Q: The target is bacterial cyclic pyranopterin monophosphate synthase: MELTHLDGEGQAFMVDVGGKEMTERVAVAAALVKMKPETLELILAGNIKKGDVFASARIAGIMAAKRTPDLIPLCHPIPLTSAAVEVKPQKPDAVEIIVTVKCRYTTGVEMEALTAASVAALTIYDMCKAVDRGMEITCLRLLSKSGGRSGEYHRTETE

The starting minibinder is: SDERLIRQLKDALRAIYKMAKNNPKLQRQALEALERVKKVKKGQAALEIFEDFLNAPDDSAIPKIQAIVRKEVQ

Backbone model:
Amino acid sequence: MELTHLDGEGQAFMVDVGGKEMTERVAVAAALVKMKPETLELILAGNIKKGDVFASARIAGIMAAKRTPDLIPLCHPIPLTSAAVEVKPQKPDAVEIIVTVKCRYTTGVEMEALTAASVAALTIYDMCKAVDRGMEITCLRLLSKSGGRSGEYHRTETE
Amino acid sequence: SDERLIRQLKDALRAIYKMAKNNPKLQRQALEALERVKKVKKGQAALEIFEDFLNAPDDSAIPKIQAIVRKEVQ
Repeated sequence: MELTHLDGEGQAFMVDVGGKEMTERVAVAAALVKMKPETLELILAGNIKKGDVFASARIAGIMAAKRTPDLIPLCHPIPLTSAAVEVKPQKPDAVEIIVTVKCRYTTGVEMEALTAASVAALTIYDMCKAVDRGMEITCLRLLSKSGGRSGEYHRTETE
Repeated sequence: SDERLIRQLKDALRAIYKMAKNNPKLQRQALEALERVKKVKKGQAALEIFEDFLNAPDDSAIPKIQAIVRKEVQ
């Protein structure tokens, strides 16, 4: 990819971005929120006082992905092209969160995906803590990343 | 509670529209999302429209959008 700038004399020049290309980069992260089966039933029935748990977690995760540099001090801002948060019941006693983040940039978006999964999980905890203080946020991990010079990463079952 | 979620998302989009009066691109994005949410009956469909909207603005708008979501969706 060729980057072009104009100086004050109208000349175009190419900018070398240190050997890193502007490429499509994708990261997928996951988390699990363990809970009592009764808590999961309340979520699915729409009986949580604070509102729609899954909708709130999805919205919170998208916003958190975009705010990652405000939360993680050494992360630089990355313009995201997509942040998608899936929140699915894992019966009988868990909710699974899967986050996919995409950008076209010179660095990857694994921290954005991990941050989004974390905040979606915290949102579930916050909304449900009145009925289940014992919920456990667990299995926060990167599932895959692609698009960088270092190649792809895909989590295996043993990792 | 499809009805409640749809109402909350409409209210959030209306508030974002008002907040963005000096940001014409964000205003158009909010209005377009609002008109789409008005046409659906399922909470899941309204949510997907809102999620598409959240992906569209640049990241500098997200803190103000978050403040509105805090007020209107919970």

A: All structures and effects of mutations described here come from computational prediction, not from measurement.

Q: What does the binder mutation p.Gln44Glu do?

A: Gln44, in helix 3, only grazes the target's Arg58. With glutamate there, predicted binding is stronger, and this variant becomes the template, the design on which further mutations are made. Glu44 forms a salt bridge with that arginine, so the gain probably comes from adding a complementary charge with little change in shape.

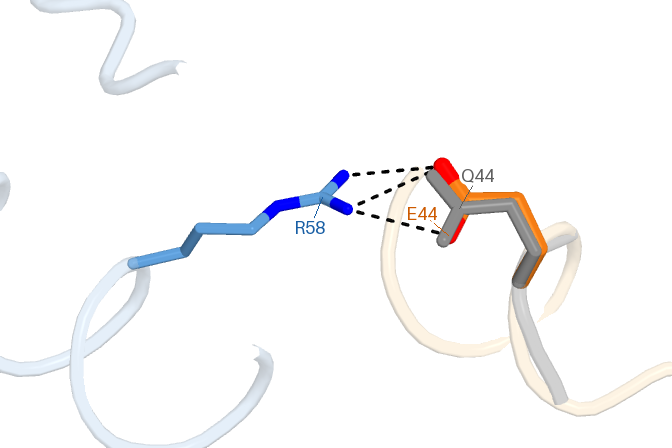
The binder's p.Gln44Glu beside target Arg58, with the old side chain gray, the new one orange and the target residue blue. In every panel, a dashed line is a polar contact in that particular model; only those that persist from model to model count as bonds in the text.

Q: What about p.Ile62Trp?

A: The binder's Ile62, in helix 4, rests against the target's Met63, Lys66 and Arg67. Predicted affinity falls sharply, so isoleucine stays. Trp62 reaches the first two but not Arg67. The binder's Leu54 also loses contact with target Ile59 and Met63, and its Pro57 loses a backbone hydrogen bond to target Lys66. The bulky ring may push the neighboring surfaces apart.

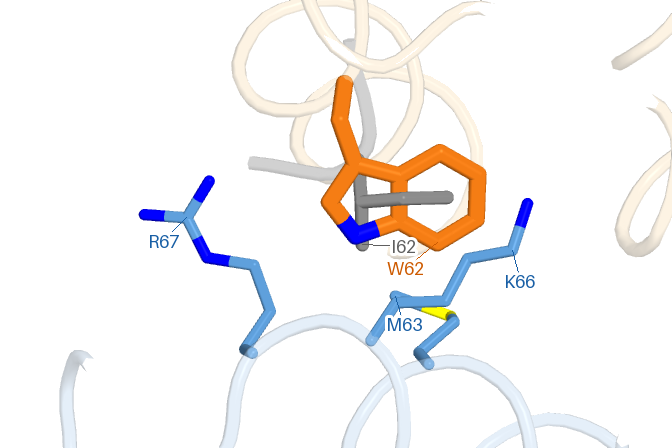
The p.Ile62Trp mutation with target Met63, Lys66 and Arg67.

Q: How does p.Leu47Val fare?

A: Leu47, in helix 3, touches the target's Ala55, Arg58 and Ile59. Predicted binding is essentially unchanged, and the template keeps leucine. The shorter valine retains the first two contacts and gives up Ile59, which suggests that this contact is dispensable from position 47.

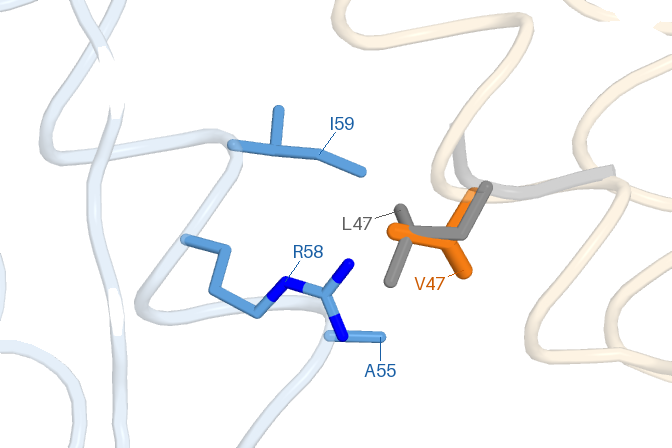
Target Ala55, Arg58 and Ile59 around p.Leu47Val.

Q: And p.Ile62Asp?

A: This replaces the isoleucine lying against target Met63, Lys66 and Arg67. The mutation is computed to be highly unfavorable and is dropped. Asp62 makes no lasting contact with the target. The binder's Gln66 gains contacts with target Met63 and Arg67, but its Glu51, Leu54 and Pro57 lose interactions with target Arg58, Met63 and Lys66, respectively. Despite the positive charges nearby, this spot seems to need a side chain that covers the methionine and the hydrocarbon stems of the lysine and arginine.

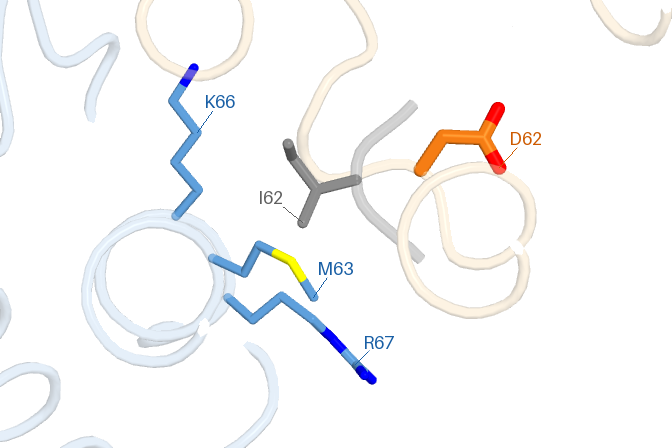
The p.Ile62Asp mutation with target Met63, Lys66 and Arg67.

Q: What happens with p.Leu5Ile?

A: Leu5, in helix 1, sits against the target's Ala55. Predicted affinity is lower, so leucine is retained. Ile5 hardly reaches the alanine. The two side chains are the same size, but isoleucine branches closer to the backbone, which probably fits less well here.

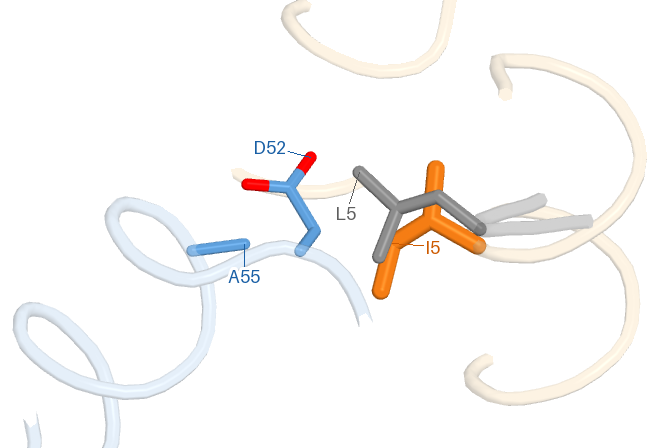
The p.Leu5Ile site with target Asp52 and Ala55.

Q: What is the effect of p.Leu54His?

A: Leu54, in helix 3, contacts the target's Ile59, Ile62 and Met63, and makes a backbone hydrogen bond to its Lys66. Predicted binding is far weaker, and the template is unchanged. The variant has no reliable pose from which to read contacts. A polar ring is probably a poor substitute for leucine on this hydrophobic patch.

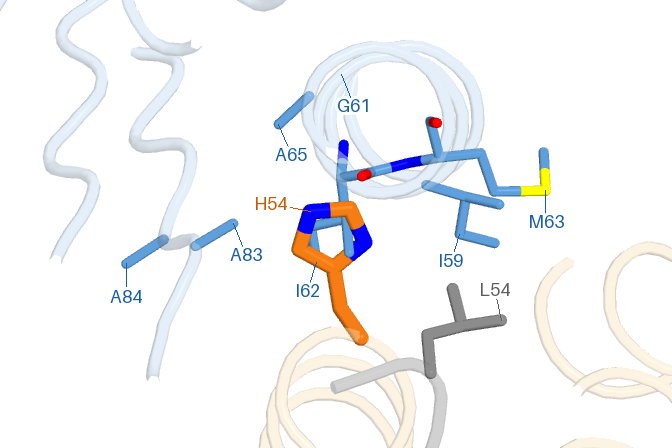
The p.Leu54His variant laid onto the template's pose, with target residues including Ile59, Ile62 and Met63.

Q: How about p.Ile62Tyr?

A: The isoleucine's partners are again target Met63, Lys66 and Arg67. Tyrosine is predicted to weaken binding, though less than tryptophan, and is not adopted. It keeps those partners, but the binder's Asp59 no longer lies snugly against target Lys66. A flat ring may supply hydrophobic surface while disturbing its neighbors.

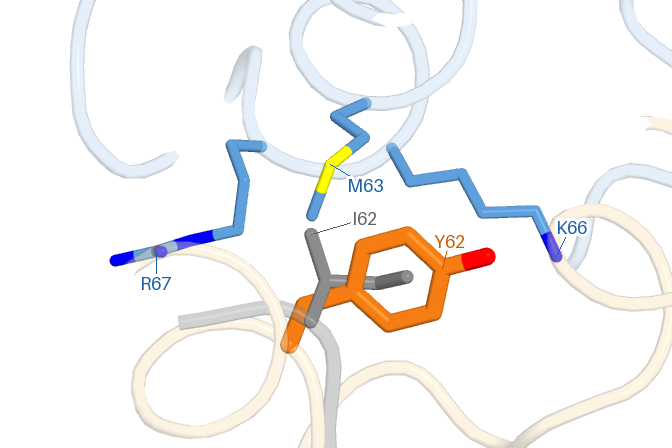
Target Met63, Lys66 and Arg67 around p.Ile62Tyr.

Q: What does p.Asp59Gly do?

A: Asp59, in helix 4, leans on the target's Lys66 and forms a salt bridge with it. Predicted affinity falls steeply, so aspartate stays. The variant's placement on the target is uncertain. Glycine removes the charge and can also loosen a helix, and this trial cannot separate the two effects.

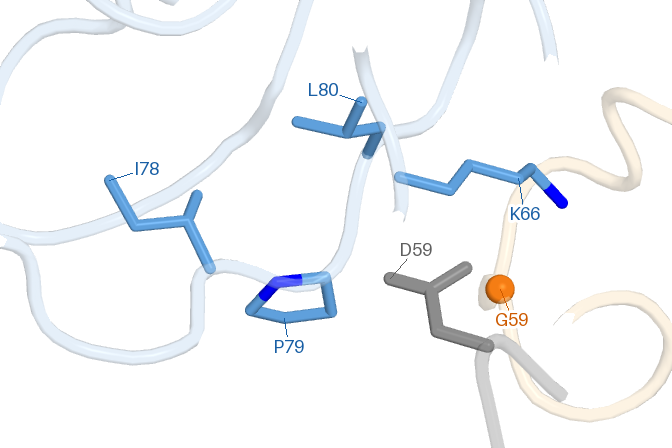
The p.Asp59Gly variant overlaid on the template's pose, with target Lys66, Ile78, Pro79 and Leu80.

Q: And p.Arg4Lys?

A: Arg4, in helix 1, just brushes the target's loop at Lys49, Lys50 and Gly51. Predicted affinity holds about level, and the template keeps arginine. Lys4 has no persistent target contact, so those glancing touches appear to matter little.

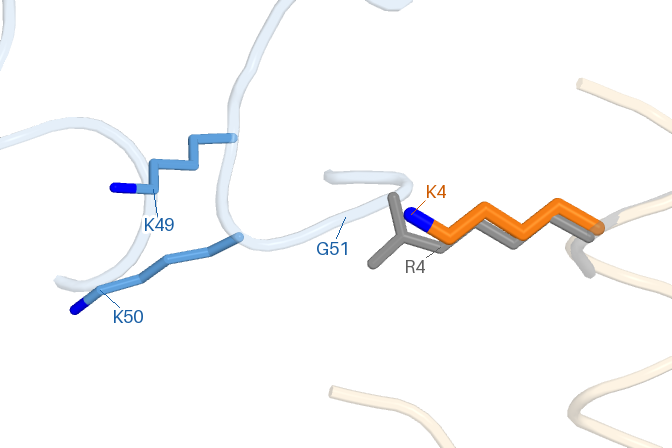
The p.Arg4Lys site with target Lys49, Lys50 and Gly51.

Q: What comes of p.Phe50Ile?

A: Phe50, in helix 3, lies against the target's Ile59. Predicted binding is much weaker, and the mutation is set aside. No dependable pose emerges. Hydrophobicity alone seems insufficient here; the ring's size and shape may be needed to reach the target or to support the binder's own fold.

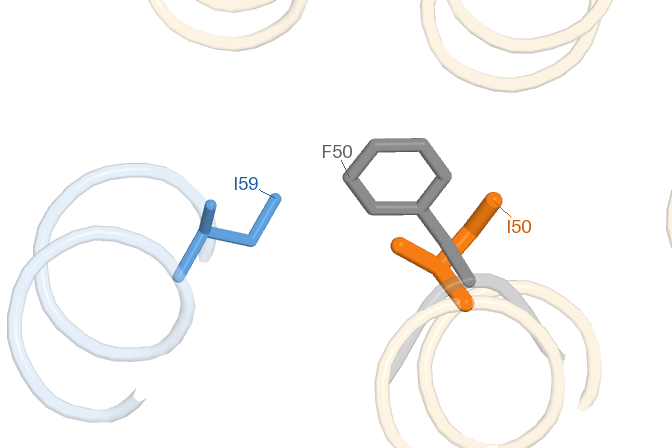
The p.Phe50Ile mutation beside target Ile59.

Q: And p.Phe50Arg, at the same position?

A: This removes the same ring from target Ile59. Predicted affinity is far lower, so phenylalanine remains. Again the binder cannot be placed with confidence. Arginine has length, but it lacks the ring and would bring a charge to a nonpolar contact, which is probably costly.

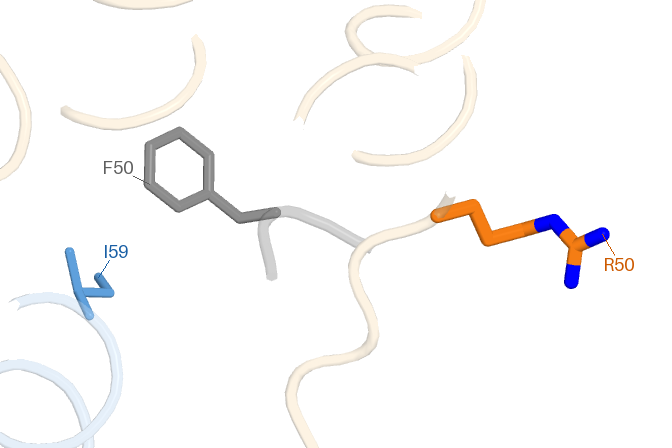
The p.Phe50Arg variant laid onto the template's pose, with target Ile59.

Q: How does p.Ile62Arg turn out?

A: Here arginine replaces the isoleucine touching target Met63, Lys66 and Arg67. It is computed to be unfavorable and is not kept. Arg62 gains a salt bridge with target Asp70 and still touches Lys66 and Arg67, but it leaves Met63 and puts its positive charge near that of Arg67. The binder's Pro57, Asp59 and Pro63 lose contacts too. Taken together, the replacements tried here suggest that a compact, nonpolar side chain fits best.

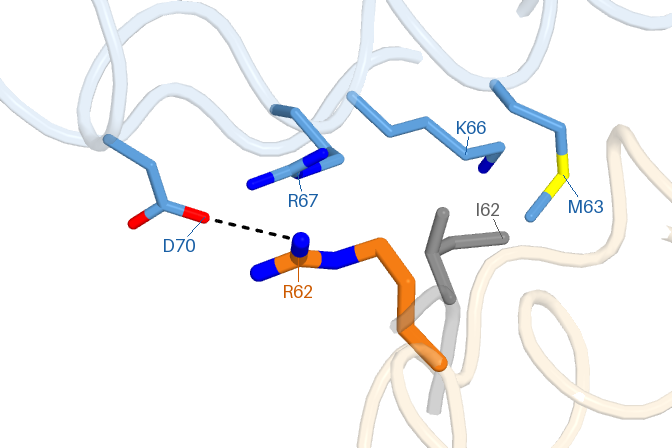
The p.Ile62Arg mutation with target Met63, Lys66, Arg67 and Asp70.

Q: What about p.Gln66Glu?

A: Gln66, in helix 4, touches the target's Met63 and hydrogen-bonds to its Arg67. Predicted binding is about the same, and glutamine stays in the template. Glu66 contacts both residues and forms a salt bridge with the arginine. Trading one polar interaction for another may bring little net benefit, since a charged group is harder to pull away from water.

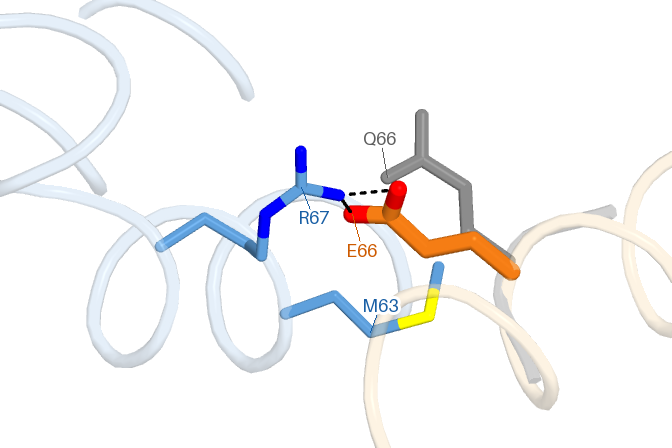
Target Met63 and Arg67 beside p.Gln66Glu.

Q: What happens with p.Val69Lys?

A: Val69, in helix 4, rests on the target's Met63. Lysine is predicted to weaken binding greatly, so valine is retained. The pose is too uncertain to give new contacts. A long, charged side chain may be hard to accommodate beside the methionine or among the binder's own helices.

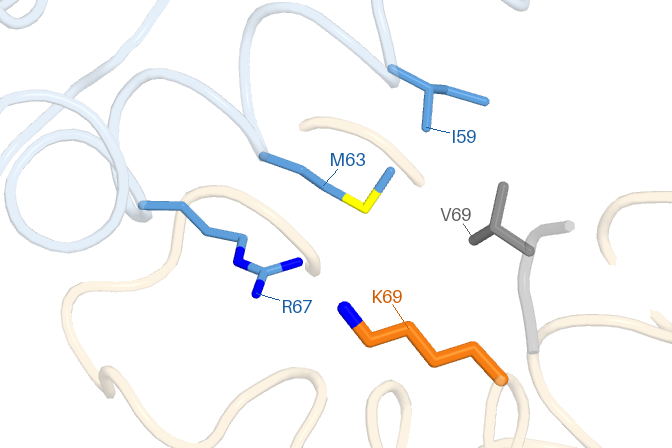
The p.Val69Lys variant overlaid on the template's pose, with target Ile59, Met63 and Arg67.

Q: How does p.Pro57Val fare?

A: Pro57, in the loop between helices 3 and 4, makes a backbone hydrogen bond to the target's Lys66. Predicted affinity rises, and the mutation joins Glu44 in the template. Val57 keeps that hydrogen bond, while the binder's Val69 loses its contact with target Met63, so the contacts do not explain the gain. Removing proline's rigid ring may let the loop settle more comfortably.

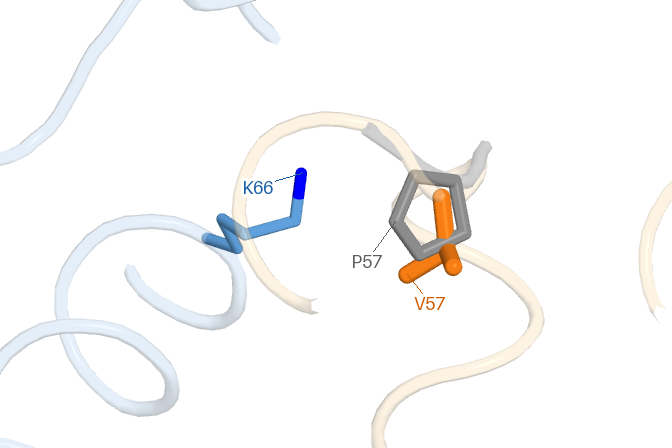
The p.Pro57Val mutation beside target Lys66.

Q: What does p.Gln27Arg do?

A: Gln27, in helix 2, has no stable contact with the target. There is no appreciable change in predicted affinity, and glutamine is kept. Arg27 makes no stable contact either, probably because the position is too far from the interface.

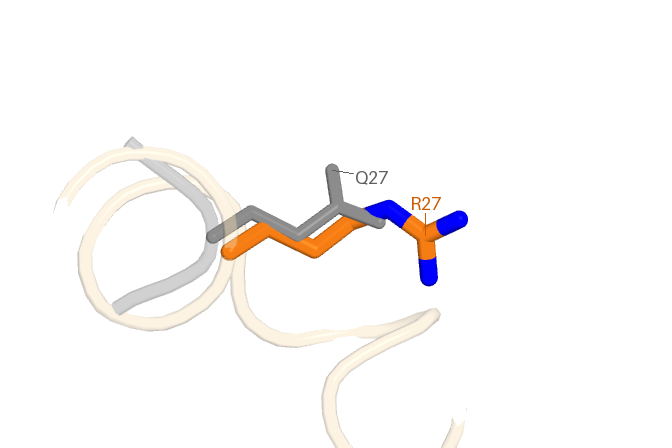
The p.Gln27Arg site, with no target residue near enough to draw.

Q: Which design is best overall?

A: It carries p.Gln44Glu + p.Pro57Val, and its predicted binding is much stronger than the starting design's, with a confidently modelled interface. Its sequence is: SDERLIRQLKDALRAIYKMAKNNPKLQRQALEALERVKKVKKGEAALEIFEDFLNAVDDSAIPKIQAIVRKEVQ

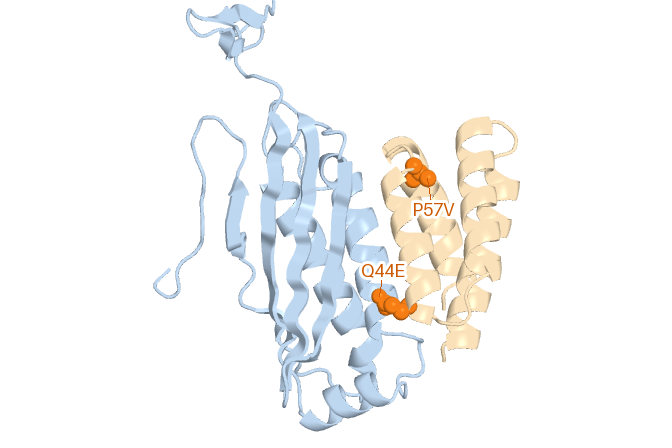
The whole final complex, with the target pale blue, the binder pale orange and the side chains from p.Gln44Glu + p.Pro57Val as orange spheres.

Q: What does this target want from a binder?

A: The predictions favor well-fitted nonpolar side chains over the target's helical patch of Ala55, Ile59, Ile62 and Met63. On the binder, that means leucine at 5 and 54, phenylalanine at 50, isoleucine at 62, and leucine or valine at 47. Valine is preferred to lysine at 69, although that target contact is absent from the final model, and to proline in the loop at 57.

Around the patch, they favor acidic binder residues facing basic target residues: Glu44 and Glu51 with Arg58, and Asp59 with Lys66. Either glutamine or glutamate at binder position 66 suits target Arg67. The binder's Asn55 hydrogen-bonds to the backbone of target Ala83, and its Pro63 touches target Arg67, though no trial tests either.

The predictions disfavor polar or charged groups at the hydrophobic positions tested, aromatic rings at binder position 62, isoleucine at 5 or 50, and glycine at 59. An added salt bridge looks most useful where it displaces neither good packing nor an existing hydrogen bond.